# Fitting a minibinder to an HNH domain

A surface built from loops and helices sets a binder an awkward chemical problem. Greasy side chains need covering, while polar side chains and exposed backbone need hydrogen-bond partners to replace any water they lose. Here a 66-residue helical minibinder faces that problem on an HNH domain-containing protein. All the structures and binding effects below are computed, and none has been measured.

Target sequence: MKLQEWRPSMHKQTKACDISSRVKNAVWERDGHACIICGSHEAMPNAHYIPRSHGGLGVEENIVTLCVNCHNAYDNSHLRSWYRKKIHDYLQSQYPSWDEDKLIYQKYHF

Starting binder: SEQEEFAREMREALREEYEEAKRRGATLSEIAAFAIRIAKEYHDFVSKEQFDRIMDEFFEAVRENQ

Modelled complex:
Amino acid sequence: MKLQEWRPSMHKQTKACDISSRVKNAVWERDGHACIICGSHEAMPNAHYIPRSHGGLGVEENIVTLCVNCHNAYDNSHLRSWYRKKIHDYLQSQYPSWDEDKLIYQKYHF
Amino acid sequence: SEQEEFAREMREALREEYEEAKRRGATLSEIAAFAIRIAKEYHDFVSKEQFDRIMDEFFEAVRENQ
């Protein structure tokens, strides 16, 4: 039985979820060089909407610019739901055909 | 109700801190920091709908003043 052919390696998922320089630059320009929540220019275009730990892809439809404070608050379980809603609505506003279900790495691609 | 009283308290705390922040020329990063601190304090005392509405209103006001 060849189980290796039916499961992608962890390395392939890591690469799919990593954010390339091209995507970081696209996200930075899309977001106006600022945190999409508070507007601070002291921000980074590296926040996954769907987390890496859940297979969130490193594509611009899944990445936003957040300052360190907003990024940390999104990672917090207490405030996460409000941040998740704000980021969701923002990404949906930027892409007419935005589909959350397409932003997750699929282990069993064909 | 008690939830409505806490919601009023949360709004007032955010308003007071924001007015002080404007007087001292606080950065947007500092504004986000106190907003998160206040939000954590009140999260468990207000409904989800009240919390979301208060946070939406606050950050919308912050962005409109930029």

Each round mutates the current lead, the best design so far. That is initially the starting binder, which has no reliably predicted position on the target.

## Round 1: Asp56Glu and Arg63His

Both residues sit in the binder's third helix, with no known target partners. Does mutating them give a binder at least as good as the current lead?

No, it is predicted to fall short. The pose stays uncertain, and the two effects cannot be separated.

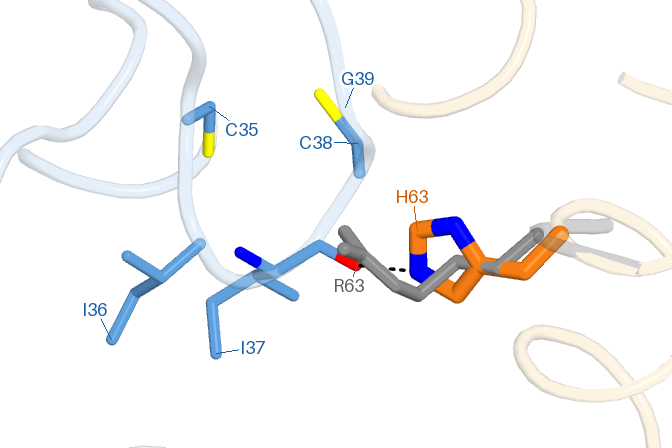
Arg63His near target residues Cys35 to Gly39, with the old side chain gray, the new one orange and the target's residues blue. Each close-up shows one of several predicted models, with close polar atoms joined by dashes; some don't hold up in repeat predictions, and the text doesn't count them.

## Round 2: His43Lys

His43, in the binder's second helix, has no dependable contacts. Should a flexible, positively charged lysine bind worse?

Yes, the prediction is worse. With no settled pose, the cause is unclear.

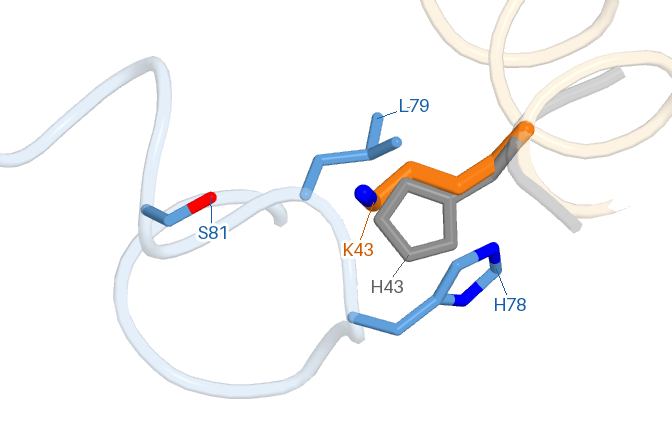
His43Lys beside the target's His78, Leu79 and Ser81.

## Round 3: Met55Ile and Asp56Ala

These third-helix neighbors also lack known partners. Would adding a branched side chain and removing a charge help engagement?

No, the pair is expected to hinder it. The binder's placement remains too doubtful to say why.

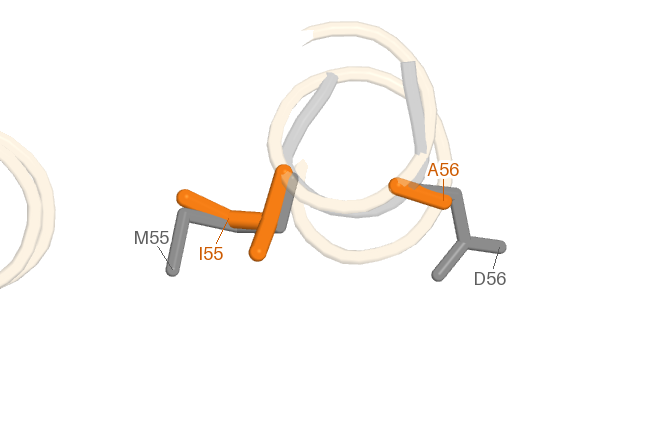
Met55Ile and Asp56Ala, with the old binder laid onto the new pose and no target residue near enough to draw.

## Round 4: Phe51Tyr

This mutation adds a hydroxyl to a third-helix ring whose contacts are unresolved. How does binding compare?

It is predicted to be comparable, still without a trustworthy pose. The hydroxyl seems tolerated, but the lead keeps Phe51.

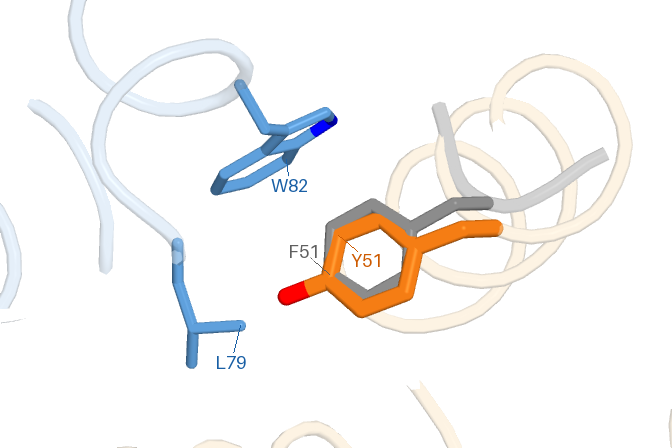
Phe51Tyr near the target's Leu79 and Trp82.

## Round 5: Phe51Val

The same ring now gives way to a small, branched side chain. Is that worth keeping?

No, predicted binding declines. Since tyrosine is tolerated, size or aromatic character may matter here, though no reliable contacts back that up.

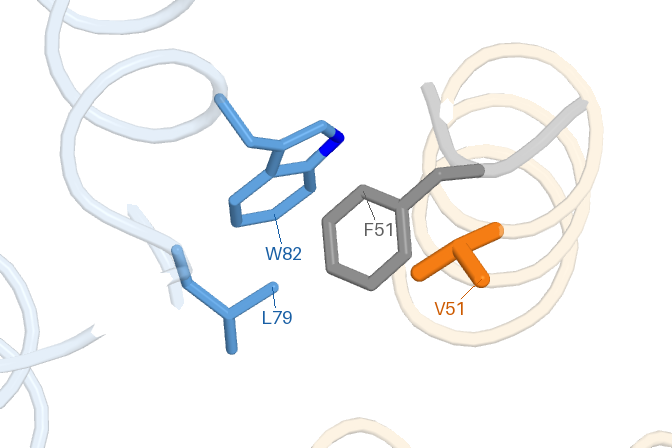
Phe51Val near the target's Leu79 and Trp82.

## Round 6: Ala32Lys and Met55Phe

These mutations enlarge binder residues in the second and third helices, neither with established contacts. Do they make a weaker binder?

Yes, weaker in the model. The pose is again unresolved, and either mutation could be responsible.

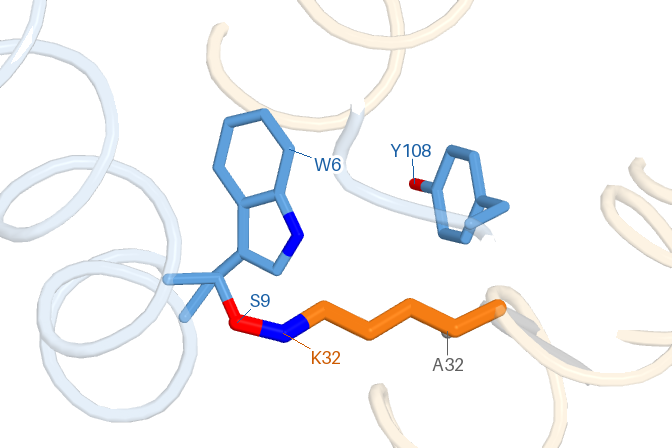
Ala32Lys, with the old binder laid onto the new pose, near the target's Trp6, Ser9 and Tyr108.

## Round 7: Ala32Ser

Ala32, still without a known partner, gains just a hydroxyl. Does this variant clear the bar set by the current lead?

Yes, it is predicted to surpass it by far, and becomes the lead. A credible pose emerges, with Ser32 resting against the target's Cys38. A small polar side chain plausibly suits this tight spot, though that contact hardly explains so large a gain.

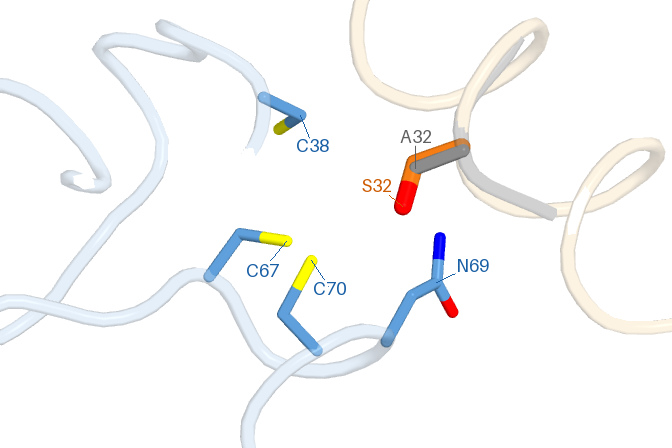
Ala32Ser among the target's Cys38, Cys67, Asn69 and Cys70.

## Round 8: Ala33Gly and Ala39Ser

In the binder's second helix, Ala33 grazes the target's Asn69 and Ala39 lies against its Leu79. Should the double mutant bind worse?

Yes, it is computed to be worse. Both contacts persist, but binder Ser29 loses a hydrogen bond to Asn69. Glycine may loosen the helix, or serine may be too polar beside leucine.

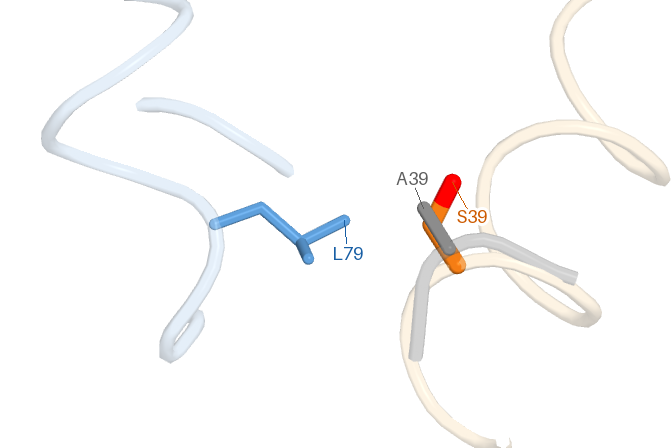
Ala39Ser beside the target's Leu79.

## Round 9: Ala33Val

Binder Ala33, which only brushes the target's Asn69, now grows instead. Would that help engagement?

No, it is expected to hinder it. Valine makes the same glancing touch, so contacts offer no explanation. Like glycine, it favors helices less than alanine does, which may be the cost.

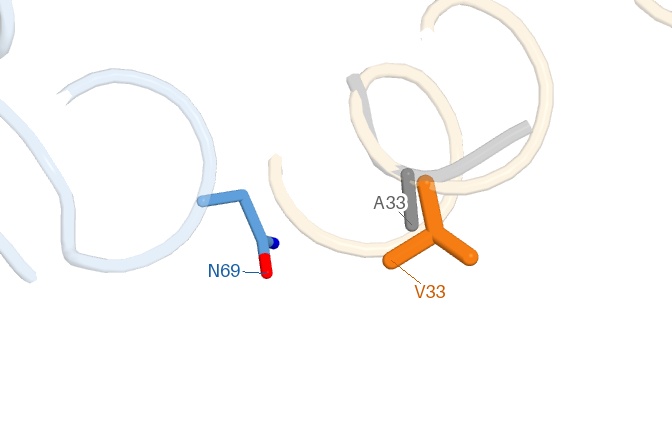
Ala33Val beside the target's Asn69.

## Round 10: Leu28Ala and Lys40Glu

In the binder's second helix, Leu28 touches the target's Gly39 and Ser40, while Lys40 leans on its His78 and Leu79. How does binding compare once one shrinks and the other reverses charge?

It is predicted to be better, and both mutations carry forward. Ala28 retains target Ser40, and Glu40 retains Leu79. Binder Val62 now meets Cys38, and Arg63 nestles against Ile37, hydrogen-bonding to its backbone. Meanwhile, binder His43 leaves Leu79 and Lys48 loses its hydrogen bond to Ser81. The binder seems to settle toward the target's Cys38 loop, though neither mutation can take sole credit.

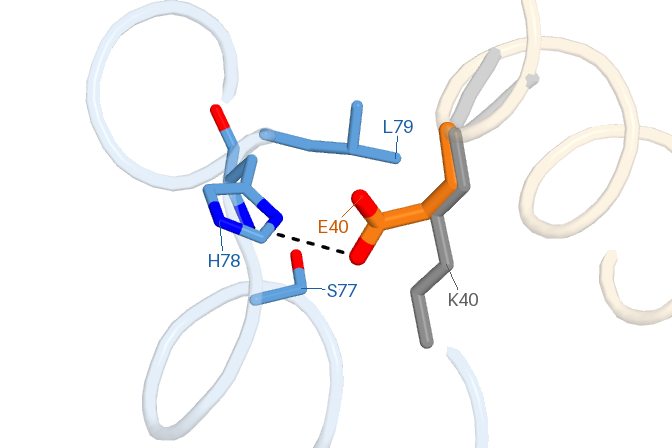
Lys40Glu beside the target's Ser77, His78 and Leu79.

## Round 11: Glu64Ala

Glu64, late in the binder's third helix, makes no lasting target contact. Is alanine worth adopting?

Yes, predicted binding improves, and Ala64 joins the lead. It has no steady partner either, so any benefit is presumably indirect, perhaps through helix stability or charge.

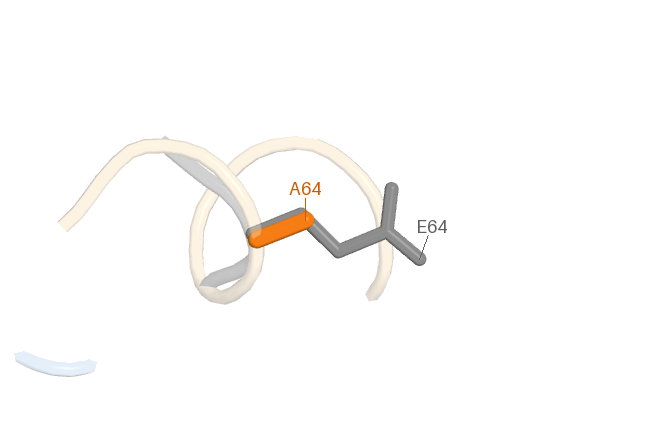
Glu64Ala, with no target residue close enough to draw.

## Round 12: Ala28Glu

In the current lead, Ala28 fits against the target's Cys38 and Ser40. Does glutamate make a weaker binder?

Yes, far weaker by prediction. Glu28 keeps Ser40, but both it and binder Val62 lose Cys38. A longer, charged side chain probably props the binder away from the loop.

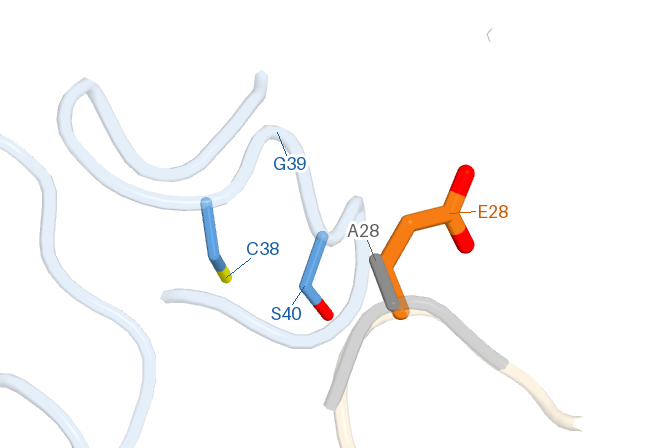
Ala28Glu facing the target's Cys38, Gly39 and Ser40.

## Round 13: Ser29Thr

Ser29, in the binder's second helix, hydrogen-bonds to the target's Asn69 through both side chain and backbone. Does threonine at least match it?

Yes, it is modelled to surpass it, and the lead takes Thr29. The backbone bond survives, while the hydroxyl turns to target Ser40 and Glu42. Binder Ser32 picks up a hydrogen bond to Asn69, although Glu40 slips off His78. The added methyl may orient the hydroxyl to support this wider polar network.

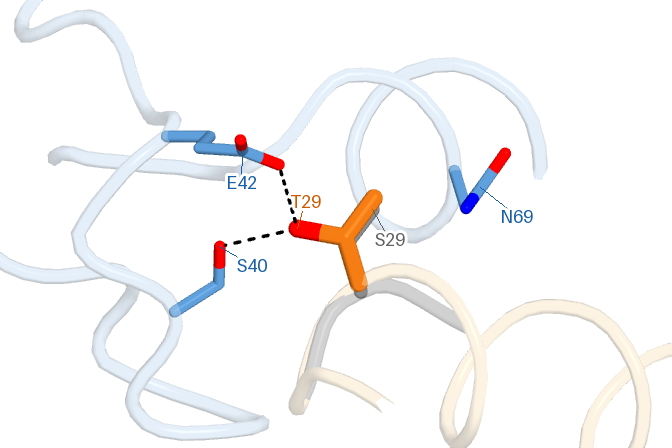
Ser29Thr among the target's Ser40, Glu42 and Asn69.

## Round 14: His43Lys

This mutation returns in a lead where His43 rests on the target's His78. Should it bind worse here?

Yes, the prediction is again worse. Lys43 reaches both His78 and Leu79, but binder Ser32 loses its hydrogen bond to Asn69. The compact ring may seat the helix better than a flexible, charged chain.

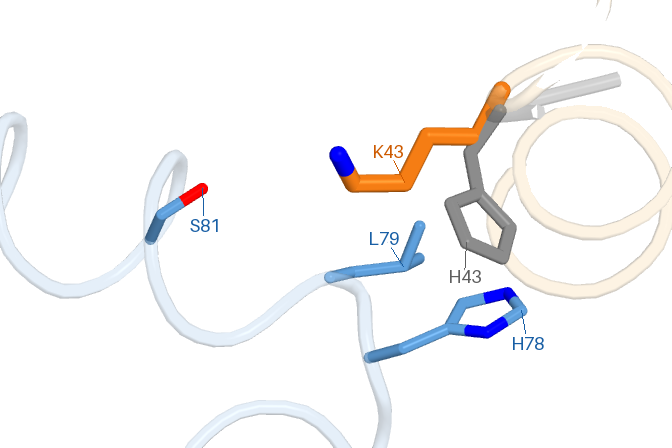
His43Lys near the target's His78, Leu79 and Ser81.

## Round 15: Val46Ala

Val46 sits in a binder loop, without a persistent target contact. Would trimming it help engagement?

Yes, it is expected to help, and Ala46 is carried forward. Alanine also stays clear of the target, but binder Glu40 regains His78. Perhaps the smaller residue lets the neighboring helix adjust.

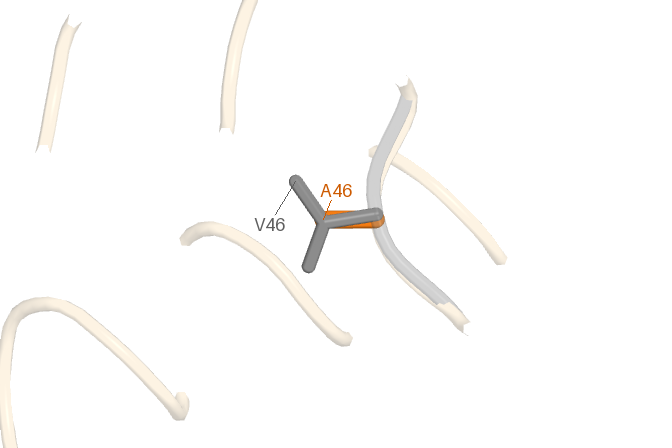
Val46Ala, with no target residue within drawing range.

## Round 16: Ala28Tyr

Binder Ala28 still lies against the target's Cys38 and Ser40. How does a large, uncharged ring compare?

It is predicted to bind worse. Tyr28 touches Gly39 and Ser40, and both it and binder Val62 miss Cys38. This echoes glutamate, suggesting that bulk is a problem even without charge.

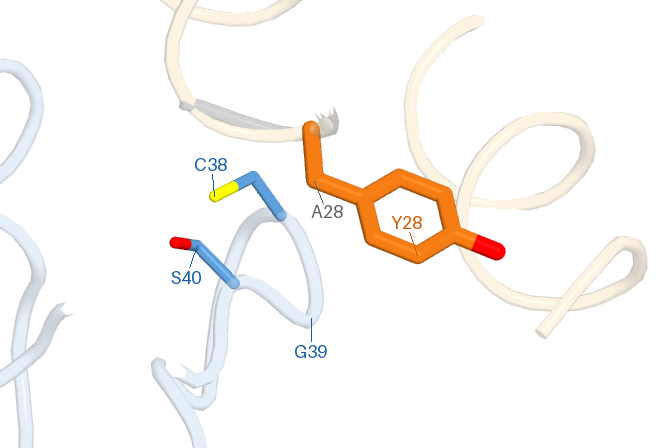
Ala28Tyr facing the target's Cys38, Gly39 and Ser40.

## Round 17: Arg63Met

Binder Arg63 covers the target's Ile37 and Cys38 and hydrogen-bonds to Ile37's backbone. Is methionine worth keeping?

Not especially: predicted binding barely changes, so Arg63 stays. Methionine gives up the hydrogen bond but covers the same residues, suggesting that a long side chain's packing matters most here.

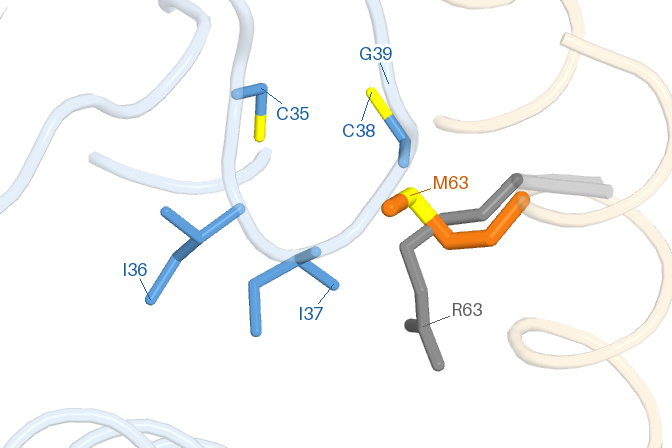
Arg63Met alongside target residues Cys35 to Gly39.

## What this target wants

The best design is the lead from round 15, carrying Leu28Ala, Ser29Thr, Ala32Ser, Lys40Glu, Val46Ala and Glu64Ala. It is predicted to bind far better than the start, with a confidently modelled interface.

Final binder: SEQEEFAREMREALREEYEEAKRRGATATEISAFAIRIAEEYHDFASKEQFDRIMDEFFEAVRANQ

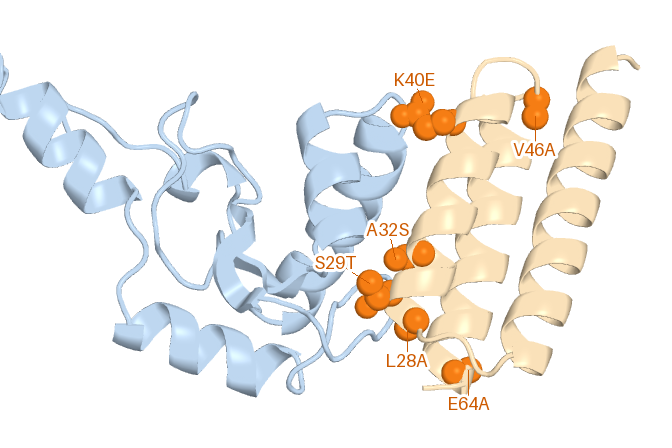
The final complex, with the target pale blue, the binder pale orange and the mutated side chains as orange spheres.

The predictions favor small side chains where the binder's second helix approaches the target's Cys38 loop. Ala28 fits closely, while the hydroxyls of Thr29 and Ser32 bond to target Ser40, Glu42 and Asn69. Further along, binder Glu40 hydrogen-bonds to the side chain and backbone of target His78, with His43 resting alongside.

Nonpolar side chains carry much of the rest, though most were never varied alone. Binder Ile36, Ala39 and Phe51 cover the target's Leu79, and Met55 and Phe59 meet its Trp82. Phe59, Val62 and a long side chain at binder position 63 gather around target Ile37 and Cys38. Binder Asp56 adds a hydrogen bond to Trp82 and a salt bridge to Lys86.

Away from the interface, the predictions prefer alanine at binder positions 46 and 64. They argue against bulk at 28, valine at 33, lysine at 43 and, more tentatively, losing the ring at 51.